# Reading the interface of a minibinder against a Panacea domain protein

The target is an antitoxin SocA-like Panacea domain-containing protein, and the binder is a 71-residue minibinder.

Target sequence: MAYSTIAVANTILELAEKKSIEISPMKMQKLIYYAQAWYYFLNDEPLIDEHFSRWHYGPVIPSLYHKLKYYGANNITSKIGDLEFIDNDAVFVEPVIKDNLIGQYLDKILEVYGSFSAQQLSNMTHQQGTAWALKGPDGSVITLEEMKLETE

Starting design: DDDGPDEGLTPPQRDSKMYRRQARREQAEAAGDPEDSDFSEAAVARRLRAARREMRDLLLEDFGIDLEALR

In silico complex, binder last:
Amino acid sequence: MAYSTIAVANTILELAEKKSIEISPMKMQKLIYYAQAWYYFLNDEPLIDEHFSRWHYGPVIPSLYHKLKYYGANNITSKIGDLEFIDNDAVFVEPVIKDNLIGQYLDKILEVYGSFSAQQLSNMTHQQGTAWALKGPDGSVITLEEMKLETE
Amino acid sequence: DDDGPDEGLTPPQRDSKMYRRQARREQAEAAGDPEDSDFSEAAVARRLRAARREMRDLLLEDFGIDLEALR
């Protein structure tokens, strides 16, 4: 079962805070990208149901880009809100993943990728043989099948 | 610099002003510290391969081959 992109991002933020890892909007995109790729490798199922597009600085989830663009180049300092309707009112929630195994999985993602800068991660996604590099920044969706290249 | 809106651009032309600003900031910081200036293609390739190896090692022991452990 896929998780929402917002829940994954907020869980990464919680874990990163405990590790004193700073995350800019561009870095978040790359962390979730690698989380998706390795999760798919492990499970043959996606972690999130949204798609990555081939943008100039690497794979990007457009909906998440718009949610975070007000930070500019600054680090993300708050969990990402979403609207949920509870009983008779709209309520802002900050969804996080409570599954202990997913939390442990995302902790491993941060352990390996969390110390890289946003630009270092972007450059890694540009390397020959990666899914992004198959087509470059043409805006196309990176398919799950193409994403298998990330884990070879 | 005044970064205009990104609206109406196609993805190849969406050189996100936010991401470009971040990249320029990191490049400027790396230029001031030689140990942070390792953006060569060879260094990035080594970093990618090392990260993949580390992930495979971590997942193989705990998660990687036993898909049942993640259910």

All structures and binding outcomes here are computed predictions, with no affinity measurements behind them.

The starting design lays two helices against the target. Helix 1 runs past target Met26, Tyr57 and Tyr65 and reaches target Ser117 to Gln119. Helix 2 stretches from target Met124 and Gln127 to a largely hydrophobic surface around target Trp38. Each variant is compared with the parent sequence, meaning the best design so far, and its swaps are carried forward only if it improves on that parent.

## Helix 2 and the flanks of helix 1

How would you characterise the impact of R25M and V44L on the bound state?

The bound state is predicted to be destabilised. Binder Arg25 hydrogen-bonds to the backbone of target Ala73, which a methionine side chain cannot do. Binder Val44 touches target Asn123, Met124 and Gln127, while leucine keeps only the first. The binder also shifts, and helix 1 loses contacts with target Tyr65.

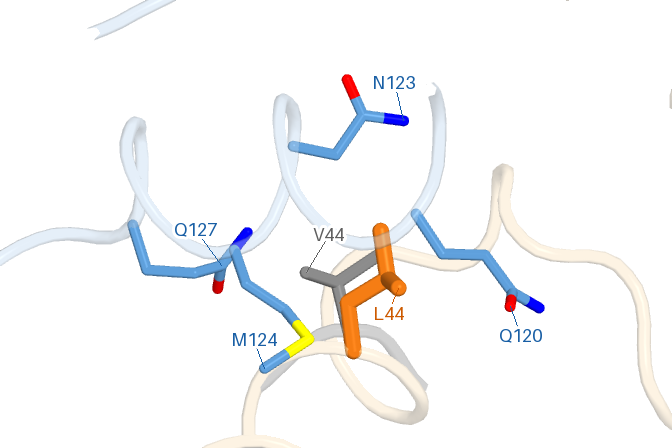
V44L beside target Asn123, Met124 and Gln127, with the old side chain in gray, the new one in orange and target residues in blue. Only one of the repeated predictions is pictured each time, with dashes for its possible hydrogen bonds; only those that persist from model to model count as bonds in the text.

What is your best estimate: do D6M and L48W strengthen, weaken or preserve binding?

They weaken it, by this prediction. Binder position 6 gives up its hydrogen bond to target Tyr65. Binder Trp48 keeps leucine's contacts and adds target Thr130, but nearby binder Arg52 trades its bonds to the backbone of target Leu149 and Glu150 for bonding to Glu152, perhaps displaced by the bulky ring.

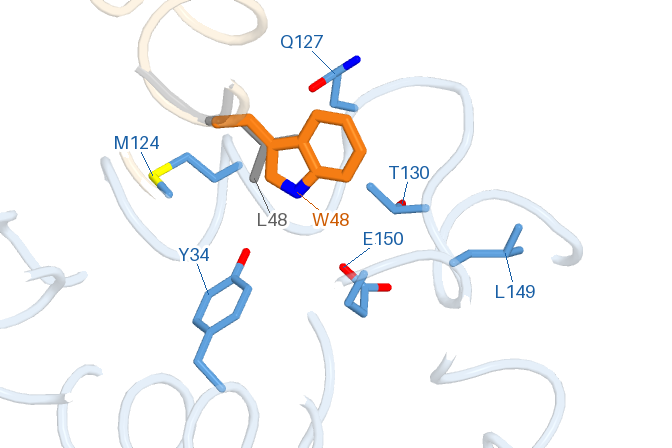
L48W among target Met124, Gln127, Thr130, Leu149 and Glu150.

After R14Q and Q22E, does binding go down?

No, it is predicted to stay about level. Binder position 14 lets go of target Trp55, while binder Glu22 adds a hydrogen bond to target Ser24. That gain may offset the losses along helix 1.

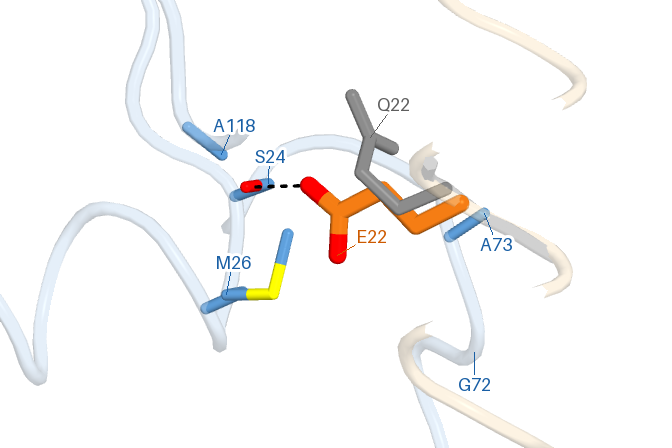
Q22E near target Ser24, Met26 and Ala73.

## The faces of the two helices

What do D15Y and Y19F do to the bound state?

The modelled bound state is stabilised, and this variant becomes the parent sequence. Binder Asp15 only grazes the target, whereas Tyr15 lies against target Met26, Trp55, Val60 and Tyr65 and hydrogen-bonds to target Lys30. Tyrosine suits such a site, offering a broad ring with a polar tip.

Binder position 19, now phenylalanine, keeps target Met26 and Tyr57 but exchanges target Pro25, Val60 and Tyr65 for Ala118, Gln119 and Ser122. The two rings appear to share out the surface, though neither swap can be credited alone.

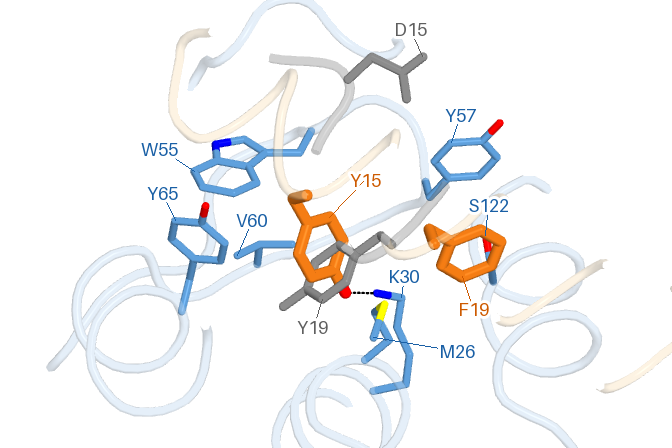
D15Y and Y19F with target Met26, Lys30, Trp55, Tyr57 and Tyr65.

Would you expect E26D and M55R to strengthen, weaken or preserve binding?

They weaken predicted binding greatly, and the variant cannot be placed reliably. In the parent sequence, Glu26 hydrogen-bonds to target Ser117 and the backbone of Ala118 and Gln119, while binder Met55 sits among target Trp38, Ile109, Val112 and Tyr113. Aspartate may be too short for the first site, and arginine's charge may suit the second poorly.

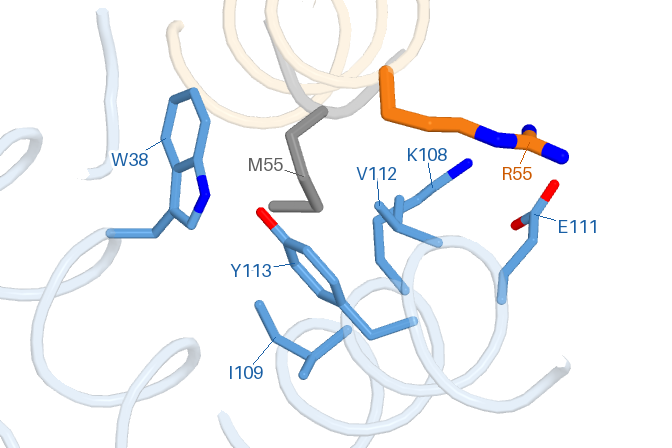
M55R with target Trp38, Ile109, Val112 and Tyr113.

## The edge of helix 2 and the loops

Does binding fall after A45P and L58A?

Yes, it is predicted to fall. Binder Ala45 makes a backbone hydrogen bond to target Gln127, and proline, which has no amide hydrogen, merely touches that residue. Binder Ala58 still meets target Lys108, as leucine does, so the lost bond is one plausible cause.

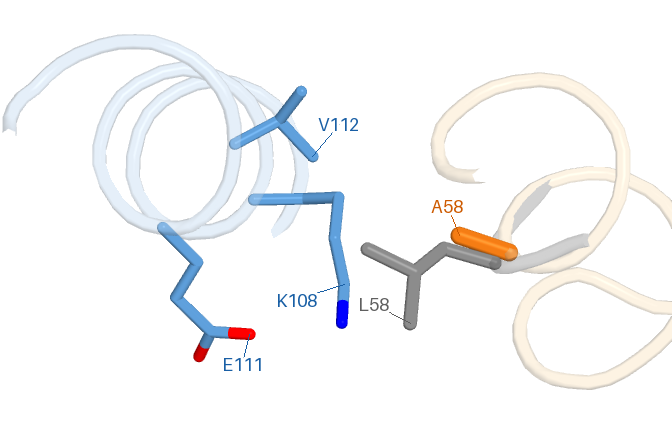
L58A beside target Lys108, Glu111 and Val112.

How do D2P, L58S and R71H affect the bound state?

The computed bound state is essentially unaltered. Binder Ser58 stays against target Lys108 and adds a hydrogen bond to it, suggesting that leucine is dispensable here. Binder position 2 has no lasting contact either way, and position 71 loses its touch on target Asn43.

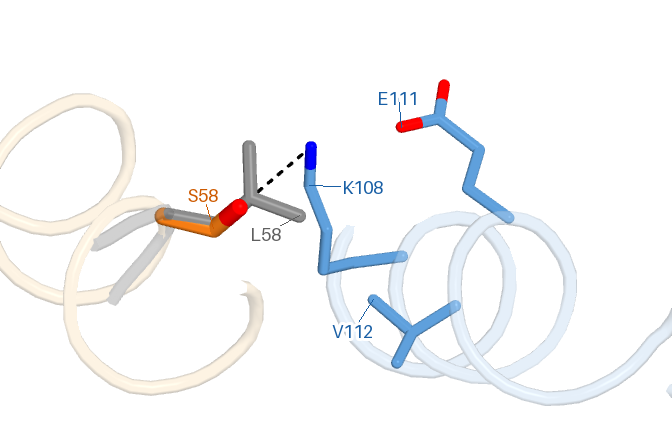
L58S beside target Lys108, Glu111 and Val112.

By your estimate, do D36A and L67V strengthen, weaken or preserve binding?

They strengthen it, by this prediction, and both swaps enter the parent sequence. Binder Leu67 only brushes target Leu42, whereas Val67 settles against target Phe41, joined by binder Leu70. Binder position 36 loses a backbone hydrogen bond to target Gln120. Better hydrophobic cover of the target's Phe41 ring may outweigh that loss.

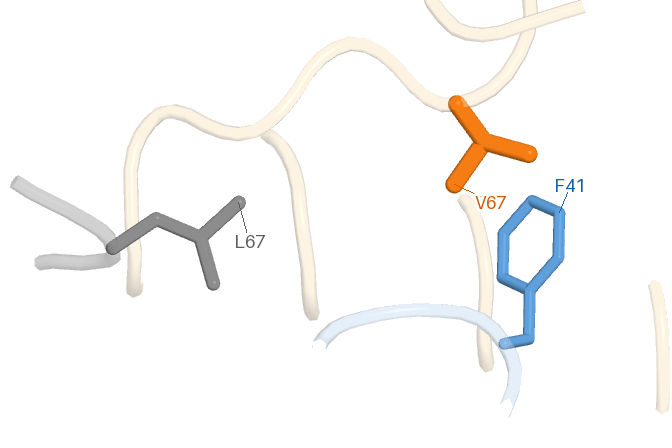
L67V beside target Phe41, with the old binder laid onto the new pose.

With Q27A and F39N, does binding go down?

No, computed binding stays about level. Binder position 27 loses its hydrogen bond to target Gln119, and position 39 loses its ring contact with the same residue. The contacts do not explain why these losses are tolerated.

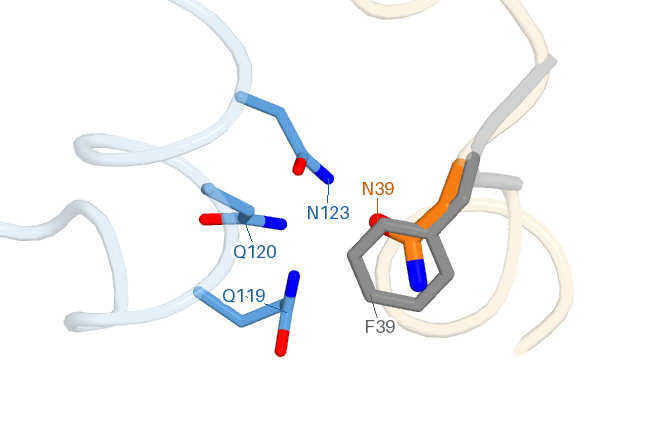
F39N near target Gln119, Gln120 and Asn123.

## Around target Ser117, Met26 and Tyr113

How would you describe the effect of E26S and D62S on the bound state?

It is destabilised in the prediction. Binder Ser26 makes none of glutamate's hydrogen bonds to target Ser117, Ala118 and Gln119, and binder Ser62 lacks aspartate's salt bridge to target Lys108. Either missing carboxylate could contribute.

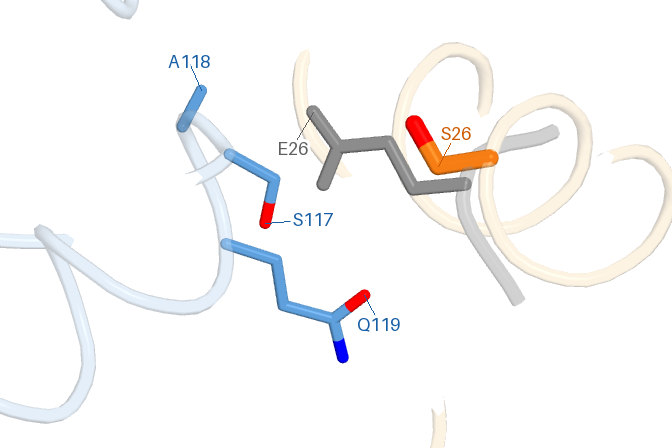
E26S with target Ser117, Ala118 and Gln119.

Are R14V, Q22V and M55V likely to strengthen, weaken or preserve binding?

They roughly preserve it, as modelled. Binder Val55 keeps target Trp38 and Val112 and exchanges target Tyr105 and Ile109 for Tyr113, so a smaller hydrophobic residue seems workable. Binder Val22 touches target Ser24 without glutamine's hydrogen bond, and binder position 14 remains peripheral.

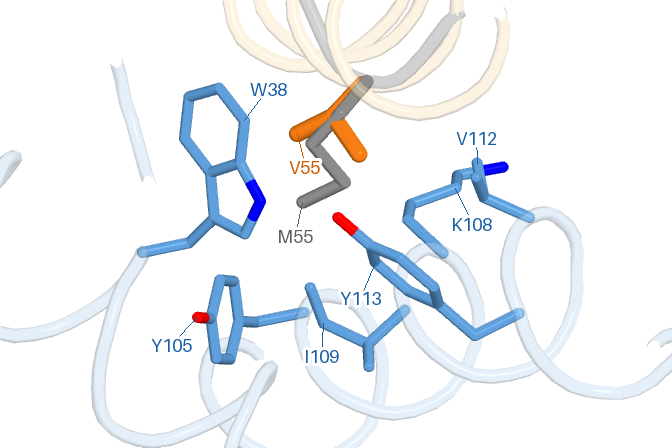
M55V among target Trp38, Tyr105, Val112 and Tyr113.

Does binding decline after F19M and V44T?

Yes, predicted binding drops sharply. Binder Met19 retains target Met26 and Tyr57 but loses target Ala118, Gln119 and Ser122, while binder Thr44 keeps valine's partners. A flexible chain probably spans this site less well than a flat ring, although threonine may also contribute.

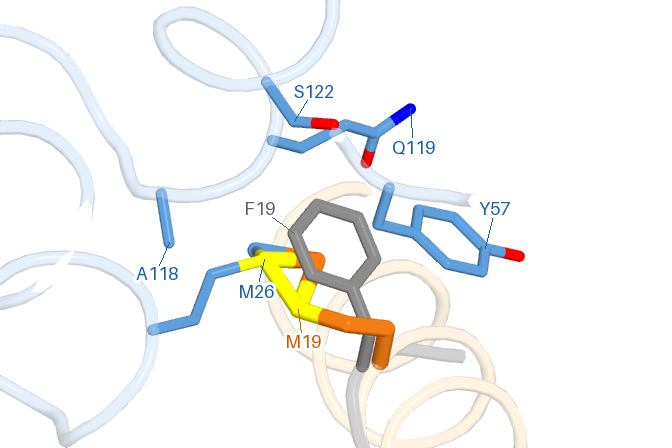
F19M with target Met26, Tyr57, Ala118, Gln119 and Ser122.

What is the impact of A23L, E26Q and A36N on the bound state?

The modelled bound state is strongly destabilised. Binder Leu23 still touches target Gln119, and binder Asn36 gains a hydrogen bond to target Gln120. Binder Gln26, however, loses the bonds to target Ser117 through Gln119. Since glutamine matches glutamate in length, this suggests that the site also depends on a carboxylate.

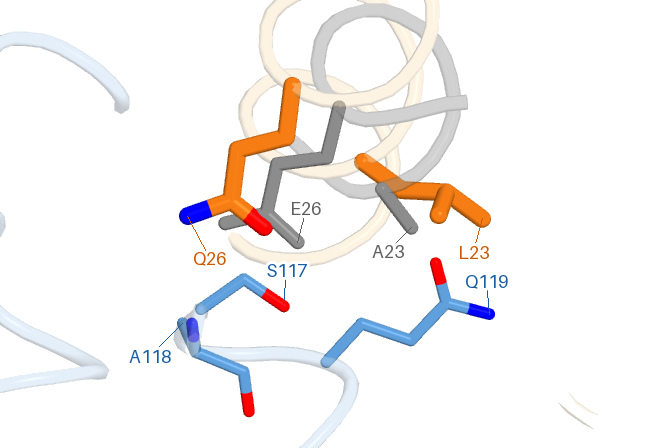
E26Q and A23L beside target Ser117, Ala118 and Gln119.

What is your estimate for R14I, Q22S and M55L: stronger, weaker or preserved binding?

Much weaker, by this prediction, with no dependable arrangement on the target. In the parent sequence, Arg14 is peripheral, Gln22 hydrogen-bonds to target Ser24, and Met55 fills the patch by target Trp38. Valines are tolerated at all three binder positions, so side-chain shape may matter, but the cause remains unresolved.

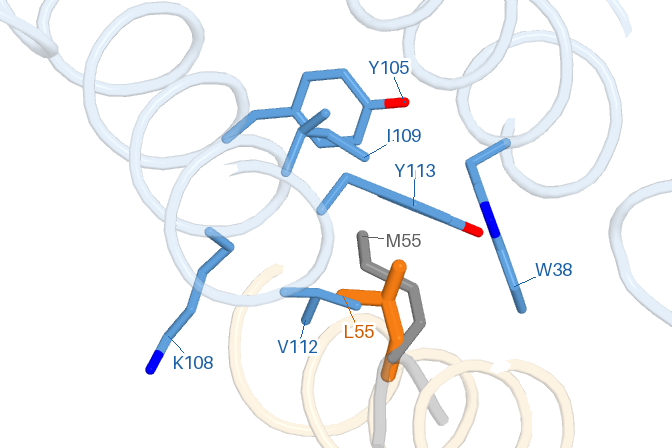
M55L with target Trp38, Tyr105, Ile109 and Val112.

After A36N, A51W and V67M, does binding go down?

Yes, it is expected to fall steeply, and the binder's placement becomes uncertain. Binder Ala51 lies against target Tyr113 and Phe116, where tryptophan may not fit. The other swaps alter loop positions facing target Gln120 and Phe41 and could share the blame.

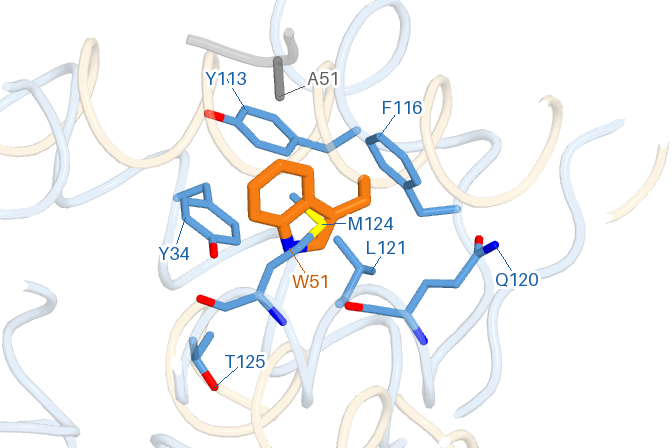
A51W near target Tyr113, Phe116 and Met124, with the variant laid onto the earlier design's pose.

How does the bound state respond to E26R and E54W?

It is predicted to be destabilised. Replacing binder Glu54 removes a negative charge close to target Glu111, which should help in principle. Binder Arg26, though, loses glutamate's hydrogen bonds to target Ser117 through Gln119, plausibly because arginine is a donor where the backbone amides need an acceptor.

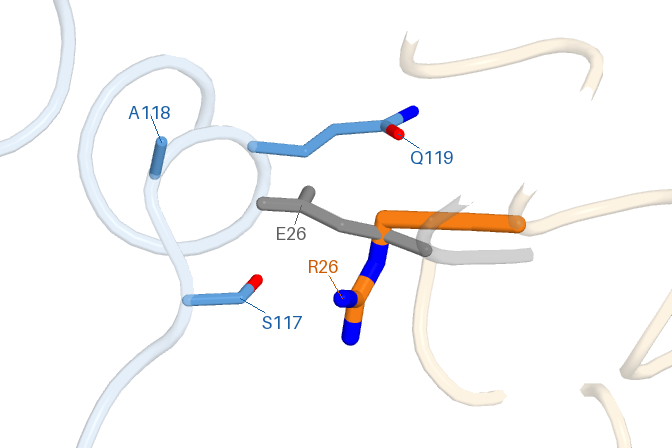
E26R beside target Ser117, Ala118 and Gln119.

## The start of helix 1 and the length of helix 2

Would P11F and D62W strengthen, weaken or preserve binding?

They preserve it, roughly, in the prediction. Binder Phe11 meets target Tyr65 and His66, just as proline does. Binder Trp62 stays against target Lys108 without the salt bridge. Neither larger side chain finds a new partner.

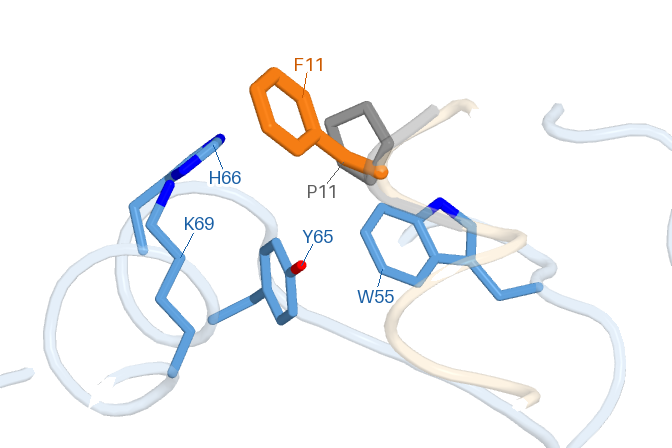
P11F near target Trp55, Tyr65 and His66.

Does binding go down after V44S, R56A and D62E?

No, predicted binding goes up, and this variant becomes the parent sequence. Each swap gives something up: binder position 44 loses target Met124, position 56 its hydrogen bond to the backbone of target Thr151, and position 62 its salt bridge to target Lys108. These local changes do not explain the gain. It may arise in the loops, where binder Phe39, Val67 and Arg71 newly touch target Gln120, Trp38 and Phe41, respectively.

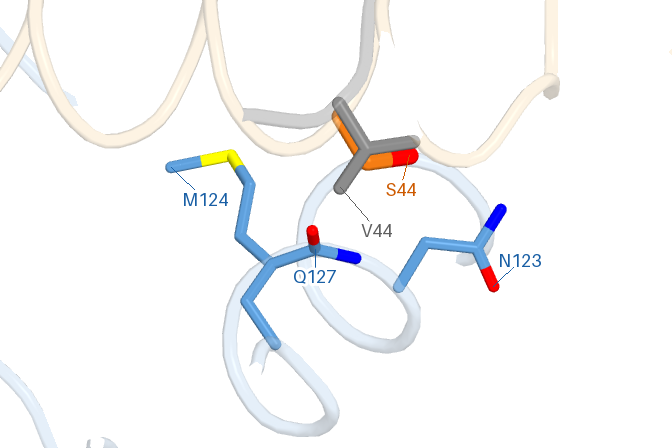
V44S beside target Asn123, Met124 and Gln127.

How would you characterise the impact of F19N, F39S and A51L on the bound state?

The computed bound state is greatly destabilised. Binder Asn19 loses target Ala118, Gln119 and Ser122, as methionine does, again pointing to the value of a ring. Binder Ser39 leaves target Gln119 and Gln120. Binder Leu51 adds target Val112 and Met124, but may crowd a site that suits alanine.

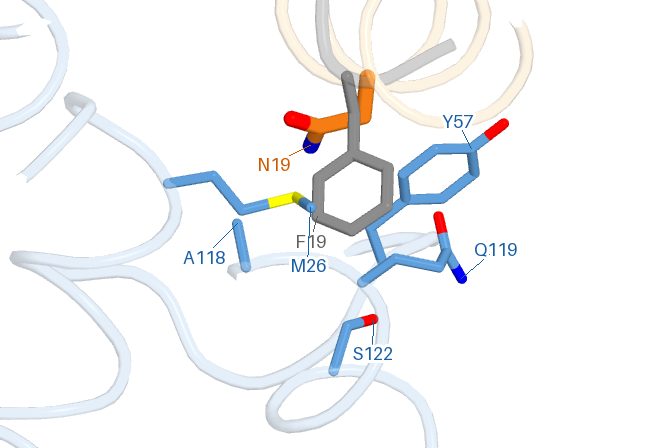
F19N with target Met26, Tyr57, Ala118, Gln119 and Ser122.

## The whole interface

The best design carries D15Y, Y19F, D36A, V44S, R56A, D62E and L67V. It is predicted to bind far better than the start, with a confidently modelled interface.

Final sequence: DDDGPDEGLTPPQRYSKMFRRQARREQAEAAGDPEASDFSEAASARRLRAARREMADLLLEEFGIDVEALR

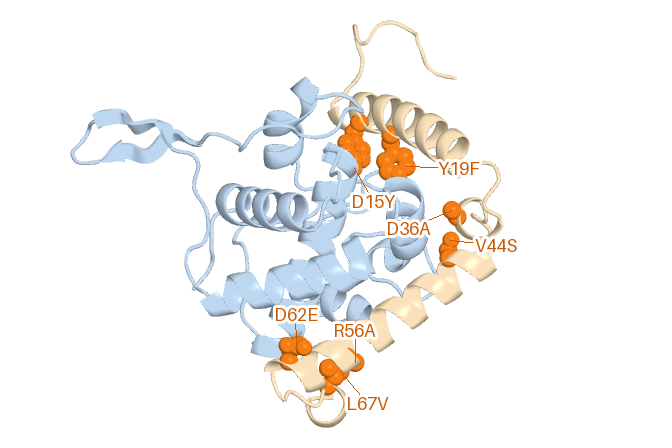
The final complex, with the target in pale blue, the binder in pale orange and side chains that differ from the start as orange spheres.

Because every variant combines swaps, the preferences at single positions are inferences. On binder helix 1, the predictions favor tyrosine at 15, reaching target Trp55 and Lys30, together with phenylalanine at 19, spanning target Met26, Tyr57 and Ser122. They also favor glutamate at binder position 26, where its carboxylate can meet target Ser117 and the adjoining backbone.

On binder helix 2, they favor a small residue at 51 and a hydrophobic one at 55, either methionine or valine, against target Trp38. Beyond that helix, binder Val67 and Leu70 supply nonpolar cover for target Phe41. Binder positions 11, 27, 58 and 62 appear more accommodating.

The predictions argue against replacing binder Glu26, removing the ring at 19, enlarging 48 or 51, or putting proline at 45 or arginine at 55. Even leucine at 55 calls for caution, since hydrophobic character alone may not ensure a fit.